# Shaping a minibinder against a cytidyltransferase-like protein

Our target is a cytidyltransferase-like domain-containing protein. The site we are looking at combines hydrophobic residues on its strands with helices and loops that carry aromatic and charged side chains.

Here is the target's sequence: MKVMAFGTFDLFHKGHEYYLTEAKKLGDELVVVVAKDKTVRELKGFFPSEDQRKRKANIEKLKFADKVVLGDDKNNWYKVIQDNSPDIIALGYDQSFFIESLKEKLDEFGLKTEVVRIRSFYPEKYKSSLFRKS

And here is the starting binder, a helical miniprotein of 87 residues: SLAEEREEFFKELYPFMEEFLERLEEEGNEEGIEEFYEMLEYADTQFALVMFFYELFEEYYGGSEEFEEFEAFLKEYSDFVIMLMLF

The two are predicted to dock like this:
């Protein structure tokens, strides 16, 4: 079972490590995709604090990440998925509308990849006010 | 470009949020208004904002024409939204 996980992973911390550790447990091989500096700037409106080489290297130090690669741009965001043919994509989000949007694109590209939720830092929206005090 | 798409996306998103809040105000829905401002305070990423707003909009106005327009808007920007979710 090949698992793919995605992120910017800027200023690597325990939350990132938790996500990747749980993603690894879903399979035998973990491929981690790190957003390029330009992609982060264009997508989020700012450059990451650490450049893509440093962000990639921080993940490689974990040793349980079997492969760490840089992602592609908007027009080819799915290419890294096609190239690696994962069985599972691990996400930190669990909202059906957005997950189904991803699944529709994967189906369009002939990919049979499952999407699996890793416990996120965000509770379900209806529970967010209940967790404000934490 | 991705940067231009980002700018266009948020420029169109904010009117949806303004109309949502305005409708709650017209209806006197104080609980919904409080949840809207809690959403703004709690969302610490751009995707979290989009996701939380989707959930809130669906909660109060799911099935409405305005909500269907919002879903169509999100689908129009599906590549951008997927990338924002992934990264």
């Amino acid at each position: 079972m090949k698992v793919m996980a995605f992120g910017t992973f800027d200023l690597f911390h325990k939350g990132h490590e938790y996500y990747l550790t749980e993603a690894k447990k879903l399979g035998d091989e973990l491929v981690v995709v790190v957003a390029k500096d330009k992609t982060v700037r264009e997508l989020k409106g700012f450059f990451p604090s650490e450049d893509q080489r440093k962000r990639k290297a921080n993940i490689e130090k974990l040793k349980f990440a079997d492969k760490v690669v840089l992602g592609d741009d908007k027009n080819n965001w799915y290419k890294v998925i096609q190239d690696n043919s994962p069985d599972i994509i691990a996400l930190g989000y669990d909202q059906s509308f957005f997950i189904e949007s991803l699944k529709e694109k994967l189906d369009e590209f002939g990919l049979k990849t499952e999407v699996v939720r890793i416990r996120s830092f965000y509770p379900e929206k209806y529970k967010s006010s209940l967790f404000r005090k934490s | 470009s991705l940067a231009e798409e980002r700018e266009e996306f948020f420029k169109e998103l904010y009117p949806f949020m303004e109309e949502f809040l305005e409708r709650l105000e017209e209806e006197g829905n104080e609980e919904g208004i409080e949840e809207f401002y809690e959403m703004l305070e709690y969302a610490d990423t751009q995707f979290a904002l989009v996701m939380f707003f989707y959930e809130l909009f669906e909660e109060y106005y799911g099935g409405s024409e305005e909500f269907e327009e919002f879903e169509a808007f999100l689908k129009e920007y599906s590549d951008f939204v997927i990338m924002l979710m992934l990264f």

Nothing here is measured: the structures are models, and every verdict on binding is a prediction drawn from them. Each design makes one change to the parent, meaning the best design so far, and is compared with it.

## E41Q

We begin with E41Q, and honestly, in the prediction it looks like a wash. Position 41 sits in the binder's second helix, and neither glutamate nor glutamine keeps a lasting contact with the target. Removing the charge seems to matter little here, and we keep the parent.

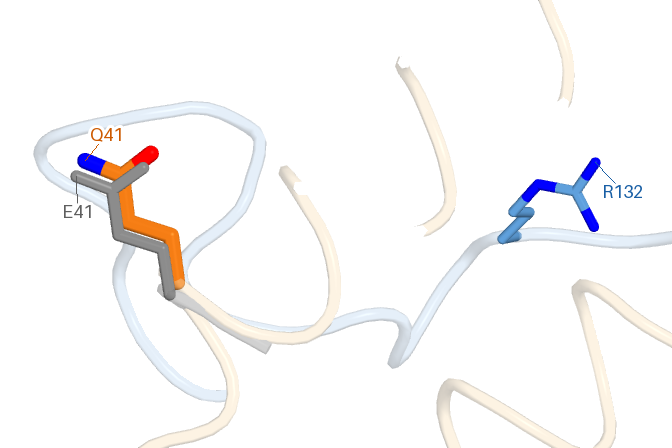
E41Q with target Arg132, showing the old side chain in gray, the new one in orange and the target residue in blue. Throughout, dashed lines are the polar contacts of just the one model drawn; the text follows the consensus of the predictions, so the two can differ.

## I82T

The I82T variant is predicted to leave this binder about as able to bind the target. Ile82, in the binder's fourth helix, rests against target Trp77, Leu102 and Lys105, while the smaller, more polar threonine keeps only Trp77. Elsewhere, hydrogen bonds to target Tyr122 and Trp77 disappear and one to Tyr93 forms. You might expect a net cost, and the contacts don't explain its absence. Isoleucine stays.

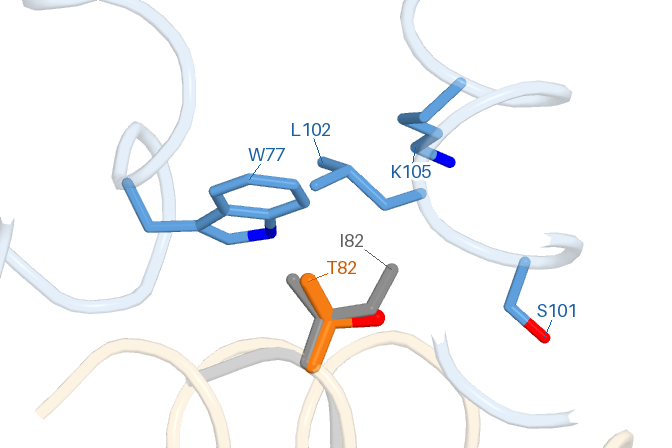
I82T with target Trp77, Ser101, Leu102 and Lys105.

## S78R

The S78R variant should, by the computation, bind about as well as the parent. Ser78, also in the binder's fourth helix, only grazes target Lys105. Arginine reaches target Ser101 and forms salt bridges with Glu104 and Glu108, but it brings its positive charge close to Lys105. Hydrogen bonds to target Tyr122 and Trp77 are lost too. The gains and costs may simply cancel, and we leave this change behind.

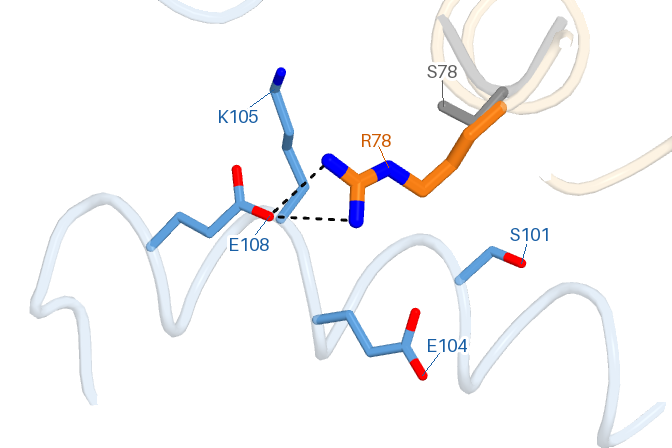
S78R with target Ser101, Glu104, Lys105 and Glu108.

## A48E

Honestly, the A48E mutant looks like an improvement in predicted binding. In the binder's third helix, Ala48 lies against target Tyr122. Glutamate gives that up and merely brushes target Tyr93, while binder Asp44 loses its hydrogen bond to Tyr122. So these contacts don't account for the gain. Perhaps a negative charge suits a site bearing several lysines, but that is an inference. This design becomes the parent.

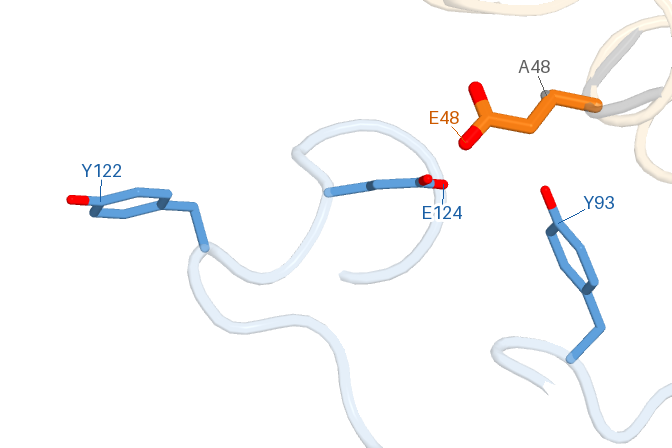
A48E with target Tyr93, Tyr122 and Glu124.

## M51A

The M51A variant is expected to leave the binder less able to bind. Met51, in the binder's third helix, fits its long, flexible side chain against target Tyr93, Gln95 and Phe98. Alanine no longer reaches Tyr93. Other binder residues suffer as well, with Tyr54 losing target Gln95 and Met85 losing Tyr93. The methionine probably fills space that holds this patch together, so we keep it.

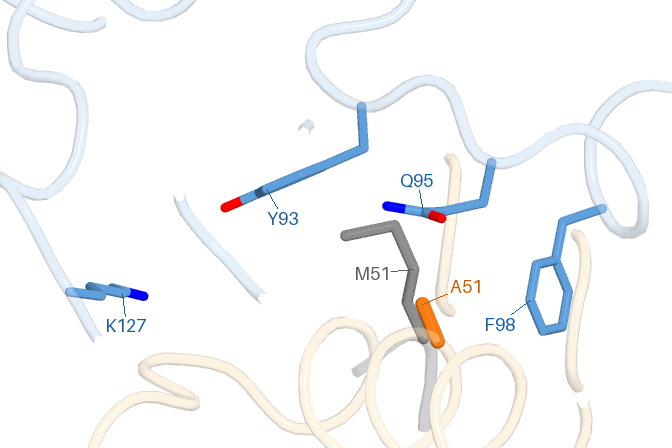
M51A with target Tyr93, Gln95, Phe98 and Lys127.

## E38D

With E38D, the modelled binder should hold the target about as well as the parent does. Glu38, in the binder's second helix, has no persistent partner, and the shorter aspartate just skims target Phe131. A salt bridge shows up between binder Glu5 and target Lys74, without evident benefit. The parent stands.

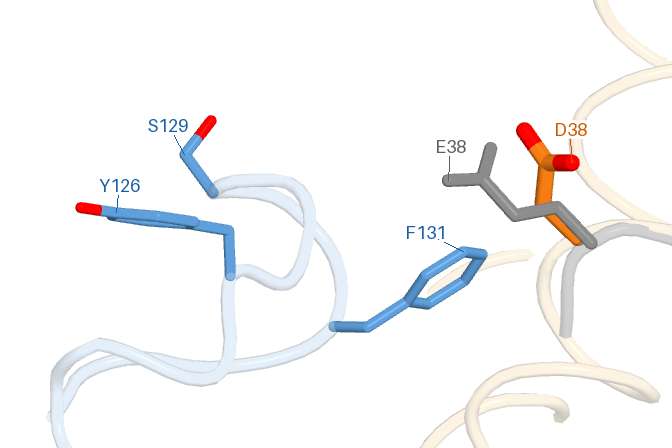
E38D with target Tyr126, Ser129 and Phe131.

## Y54L

Frankly, the Y54L mutant looks like a step backward in the prediction. From the binder's third helix, Tyr54 meets target Gln95, Phe97 and Phe98. Leucine keeps the phenylalanines but loses Gln95, and a new contact between binder Tyr42 and target Lys127 doesn't make up the difference. A broad aromatic ring likely covers this surface better than a shorter, branched side chain. We keep tyrosine.

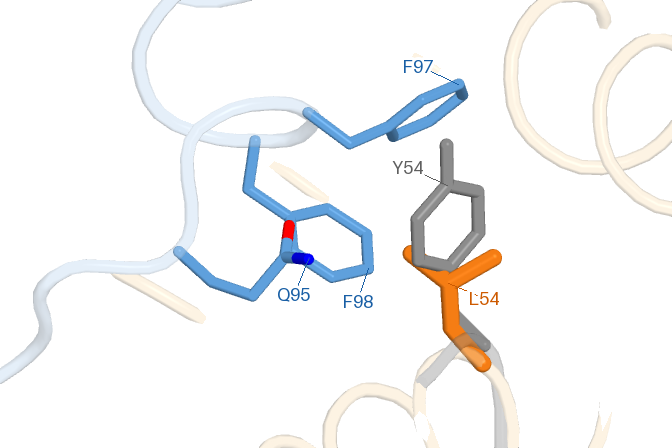
Y54L with target Gln95, Phe97 and Phe98.

## L86Y

The L86Y variant is predicted to leave this binder far less able to bind. Leu86, at the end of the binder's fourth helix, nestles against target Phe6 and Trp77. Tyrosine keeps those and adds target Leu91 and Leu102, so lost contacts aren't the explanation. But notice how hydrophobic these neighbors are. A plausible reading is that the hydroxyl gets buried without a hydrogen-bond partner, or without enough room. Leucine stays.

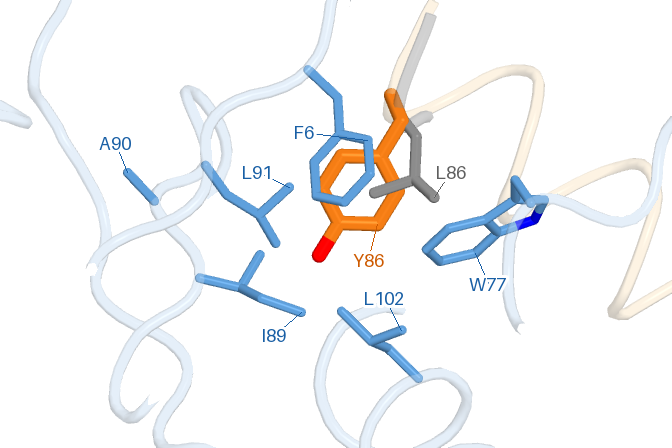
L86Y with target Phe6, Trp77, Ile89, Ala90, Leu91 and Leu102.

## T45S

The T45S variant is expected to bind about as tightly as the parent. Binder position 45 lies in the loop before the third helix, and both threonine and serine make only glancing contact with target Tyr93. The salt bridge from binder Glu5 to target Lys74 appears here too. Threonine's extra methyl group seems to contribute little, and the parent is unchanged.

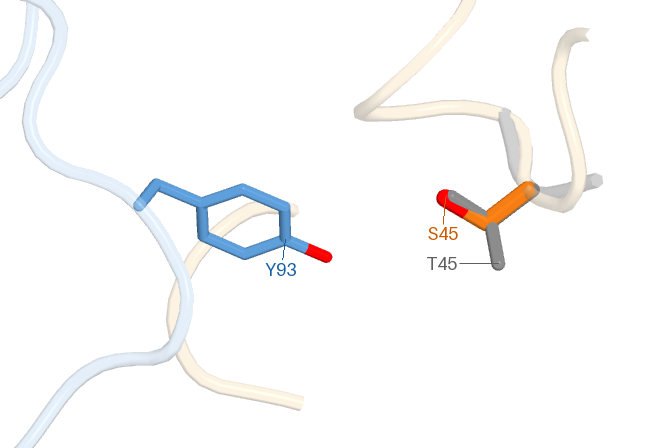
T45S with target Tyr93.

## E48S

Honestly, the E48S mutant looks like a step backward for computed binding. Binder Glu48 has a light contact with target Tyr93, and serine has no stable partner at all. That difference alone explains little. Still, both alanine and serine now fare worse than glutamate, which suggests that its charge or its reach matters, and that being polar isn't enough. Glu48 carries on.

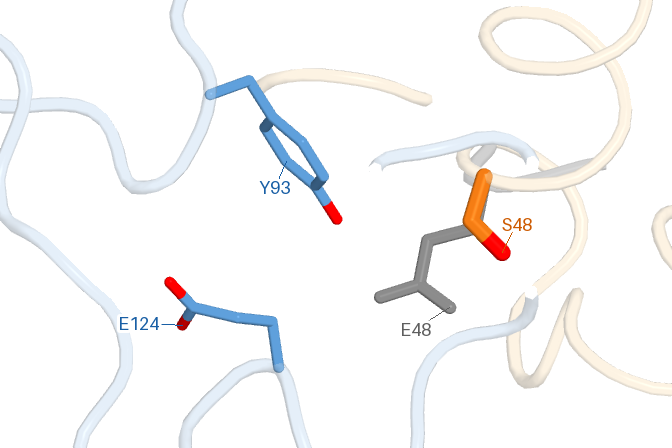
E48S with target Tyr93 and Glu124.

## L2H

The L2H variant is modelled as leaving the binder about as able to bind. At the start of the binder's first helix, Leu2 leans on target Glu42 and Leu43. Histidine trades Leu43 for target Lys74, makes a backbone hydrogen bond with that lysine, and hydrogen-bonds to target Asn75. Meanwhile binder Arg6 picks up Leu43 and binder Ala3 lets go of Glu42. It seems an even exchange, and we stay with the parent.

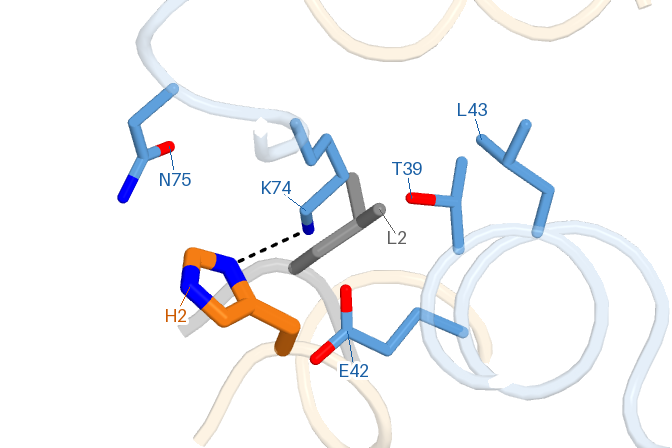
L2H with target Thr39, Glu42, Leu43, Lys74 and Asn75.

## L2V

The L2V variant should match the parent in predicted binding. The smaller valine keeps target Glu42 and touches Lys74 in place of Leu43. With leucine, histidine and valine all faring alike, this end of the binder looks tolerant. Leucine remains.

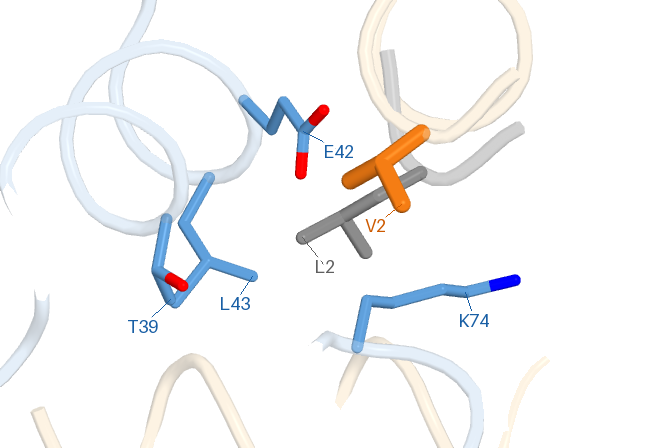
L2V with target Thr39, Glu42, Leu43 and Lys74.

## E35D

As computed, the E35D mutant looks like a wash. Glu35, in the binder's second helix, faintly contacts target Lys133, while aspartate makes equally faint contact with Leu130 and Phe131. The charge is preserved and neither side chain is closely engaged, which may be why shortening it matters so little. We keep the parent.

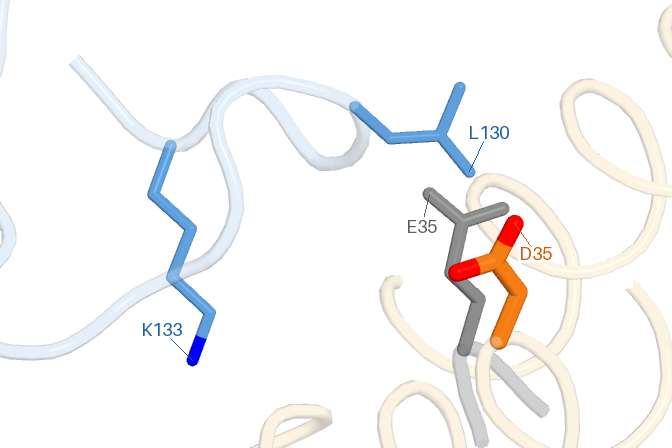
E35D with target Leu130 and Lys133.

## Q46D

The Q46D variant is predicted to leave binding much as it is. Gln46, in the binder's third helix, lies along target Lys44 and hydrogen-bonds to its backbone. Aspartate loses both interactions and only brushes target Leu43, and binder Arg6 also loses its bond to the Lys44 backbone. These bonds appear dispensable, perhaps because water can replace them. The change isn't carried forward.

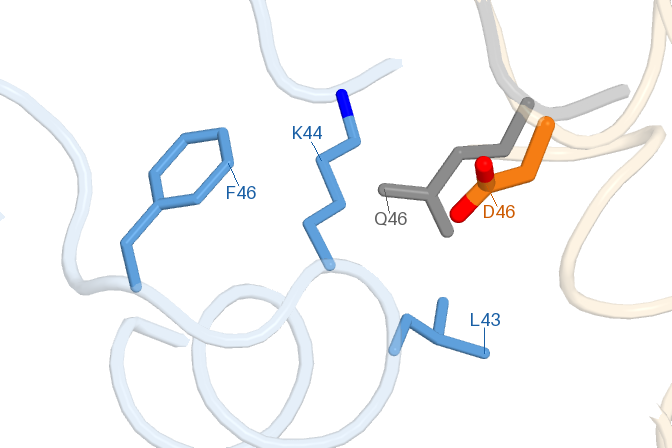
Q46D with target Leu43, Lys44 and Phe46.

## M85G

The M85G variant should, by prediction, bind less tightly than the parent. Met85 reaches from the binder's fourth helix in among target Leu91, Tyr93, Phe98 and Leu102. Glycine retains just a trace of contact with the aromatic rings. The binder's third helix feels it too: Val50, Met51 and Tyr54 lose target Phe98, Tyr93 and Gln95, respectively. Glycine probably leaves a hydrophobic cavity and may also loosen the helix. Methionine stays.

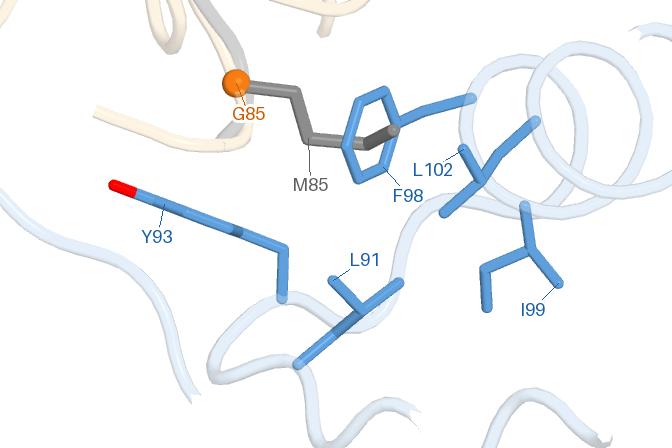
M85G with target Leu91, Tyr93, Phe98, Ile99 and Leu102.

## S78I

Honestly, the S78I mutant looks like an improvement in modelled binding. Where binder Ser78 hardly reaches target Lys105, isoleucine settles against target Ser101. Elsewhere, binder Leu56 gains contact with target Phe131. Remember that arginine also reaches Ser101 with no net gain, so that contact can't be the whole story. Isoleucine may help by adding nonpolar surface without putting a positive charge beside Lys105. This design, which also carries A48E, becomes the parent.

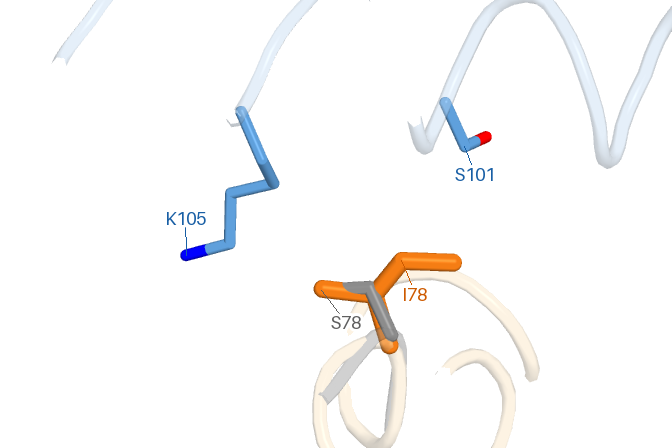
S78I with target Ser101 and Lys105.

## L86F

The L86F variant is expected to leave this binder about as able to bind as its parent. At binder position 86, phenylalanine keeps target Phe6 and Trp77 and extends to Ile81, Ile89, Leu91 and Leu102. Other shifts may offset that: binder Leu56 loses target Phe131, binder Ile82 loses target Lys105, and binder Asp79 moves its hydrogen bond from target Trp77 to Tyr78.

Now compare tyrosine at the same position. The parents differ, but a ring is evidently tolerated, which points to the hydroxyl as tyrosine's likely problem. We keep leucine.

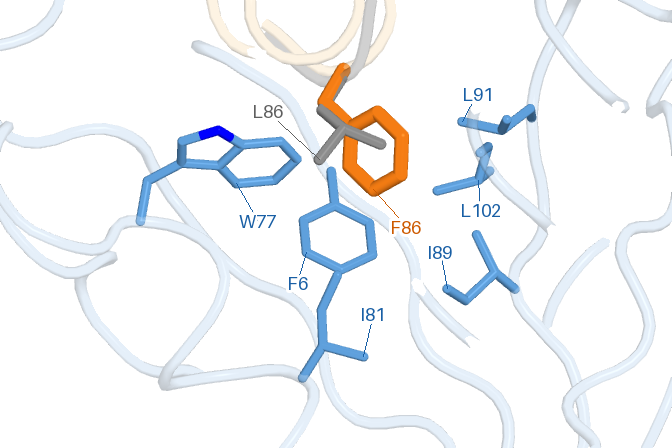
L86F with target Phe6, Trp77, Ile81, Ile89, Leu91 and Leu102.

## A48E+S78I

The best design overall is A48E+S78I. Its predicted binding is far better than that of the starting binder, and its interface is modelled with confidence. In this model, binder Glu48 forms a salt bridge with target Lys133. That fits our guess about charge, although the bridge isn't seen when the change first goes in.

Here is the final sequence: SLAEEREEFFKELYPFMEEFLERLEEEGNEEGIEEFYEMLEYADTQFELVMFFYELFEEYYGGSEEFEEFEAFLKEYIDFVIMLMLF

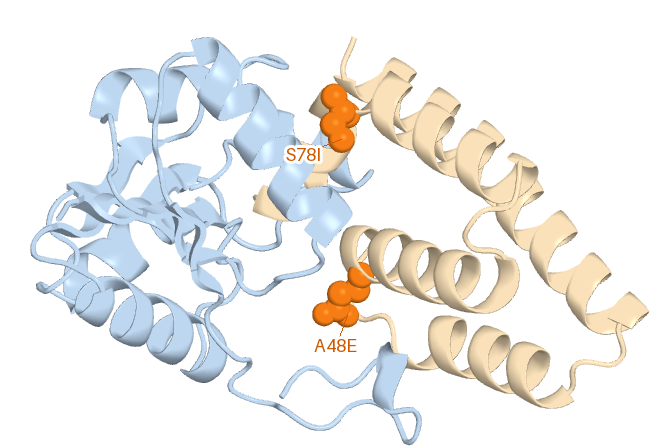
The whole final complex, with the target in pale blue, the binder in pale orange and the side chains changed by A48E+S78I as orange spheres.

## What this target wants from a binder

The predictions favor a hydrophobic core presented by the binder's third and fourth helices. They favor long nonpolar side chains at binder Met51 and Met85, against target Tyr93 and Phe98, and tyrosine over leucine at binder position 54, beside target Gln95, Phe97 and Phe98. At binder position 86, leucine or phenylalanine suits the pocket by target Phe6 and Trp77. Binder Phe87 also sits against target Phe6, Gly7, Val33 and Ala35, though no design tests its importance.

Around that core, the predictions favor glutamate at binder position 48 and isoleucine at 78. They are indifferent to the changes tried at binder positions 2, 35, 38, 41, 45, 46 and 82.

What they disfavor is cutting back either core methionine, putting a small neutral residue at position 48 and, most strongly, placing tyrosine at position 86. Extra contacts alone don't guarantee better predicted binding, so ask whether a side chain's size, charge and polarity suit all of its neighbors.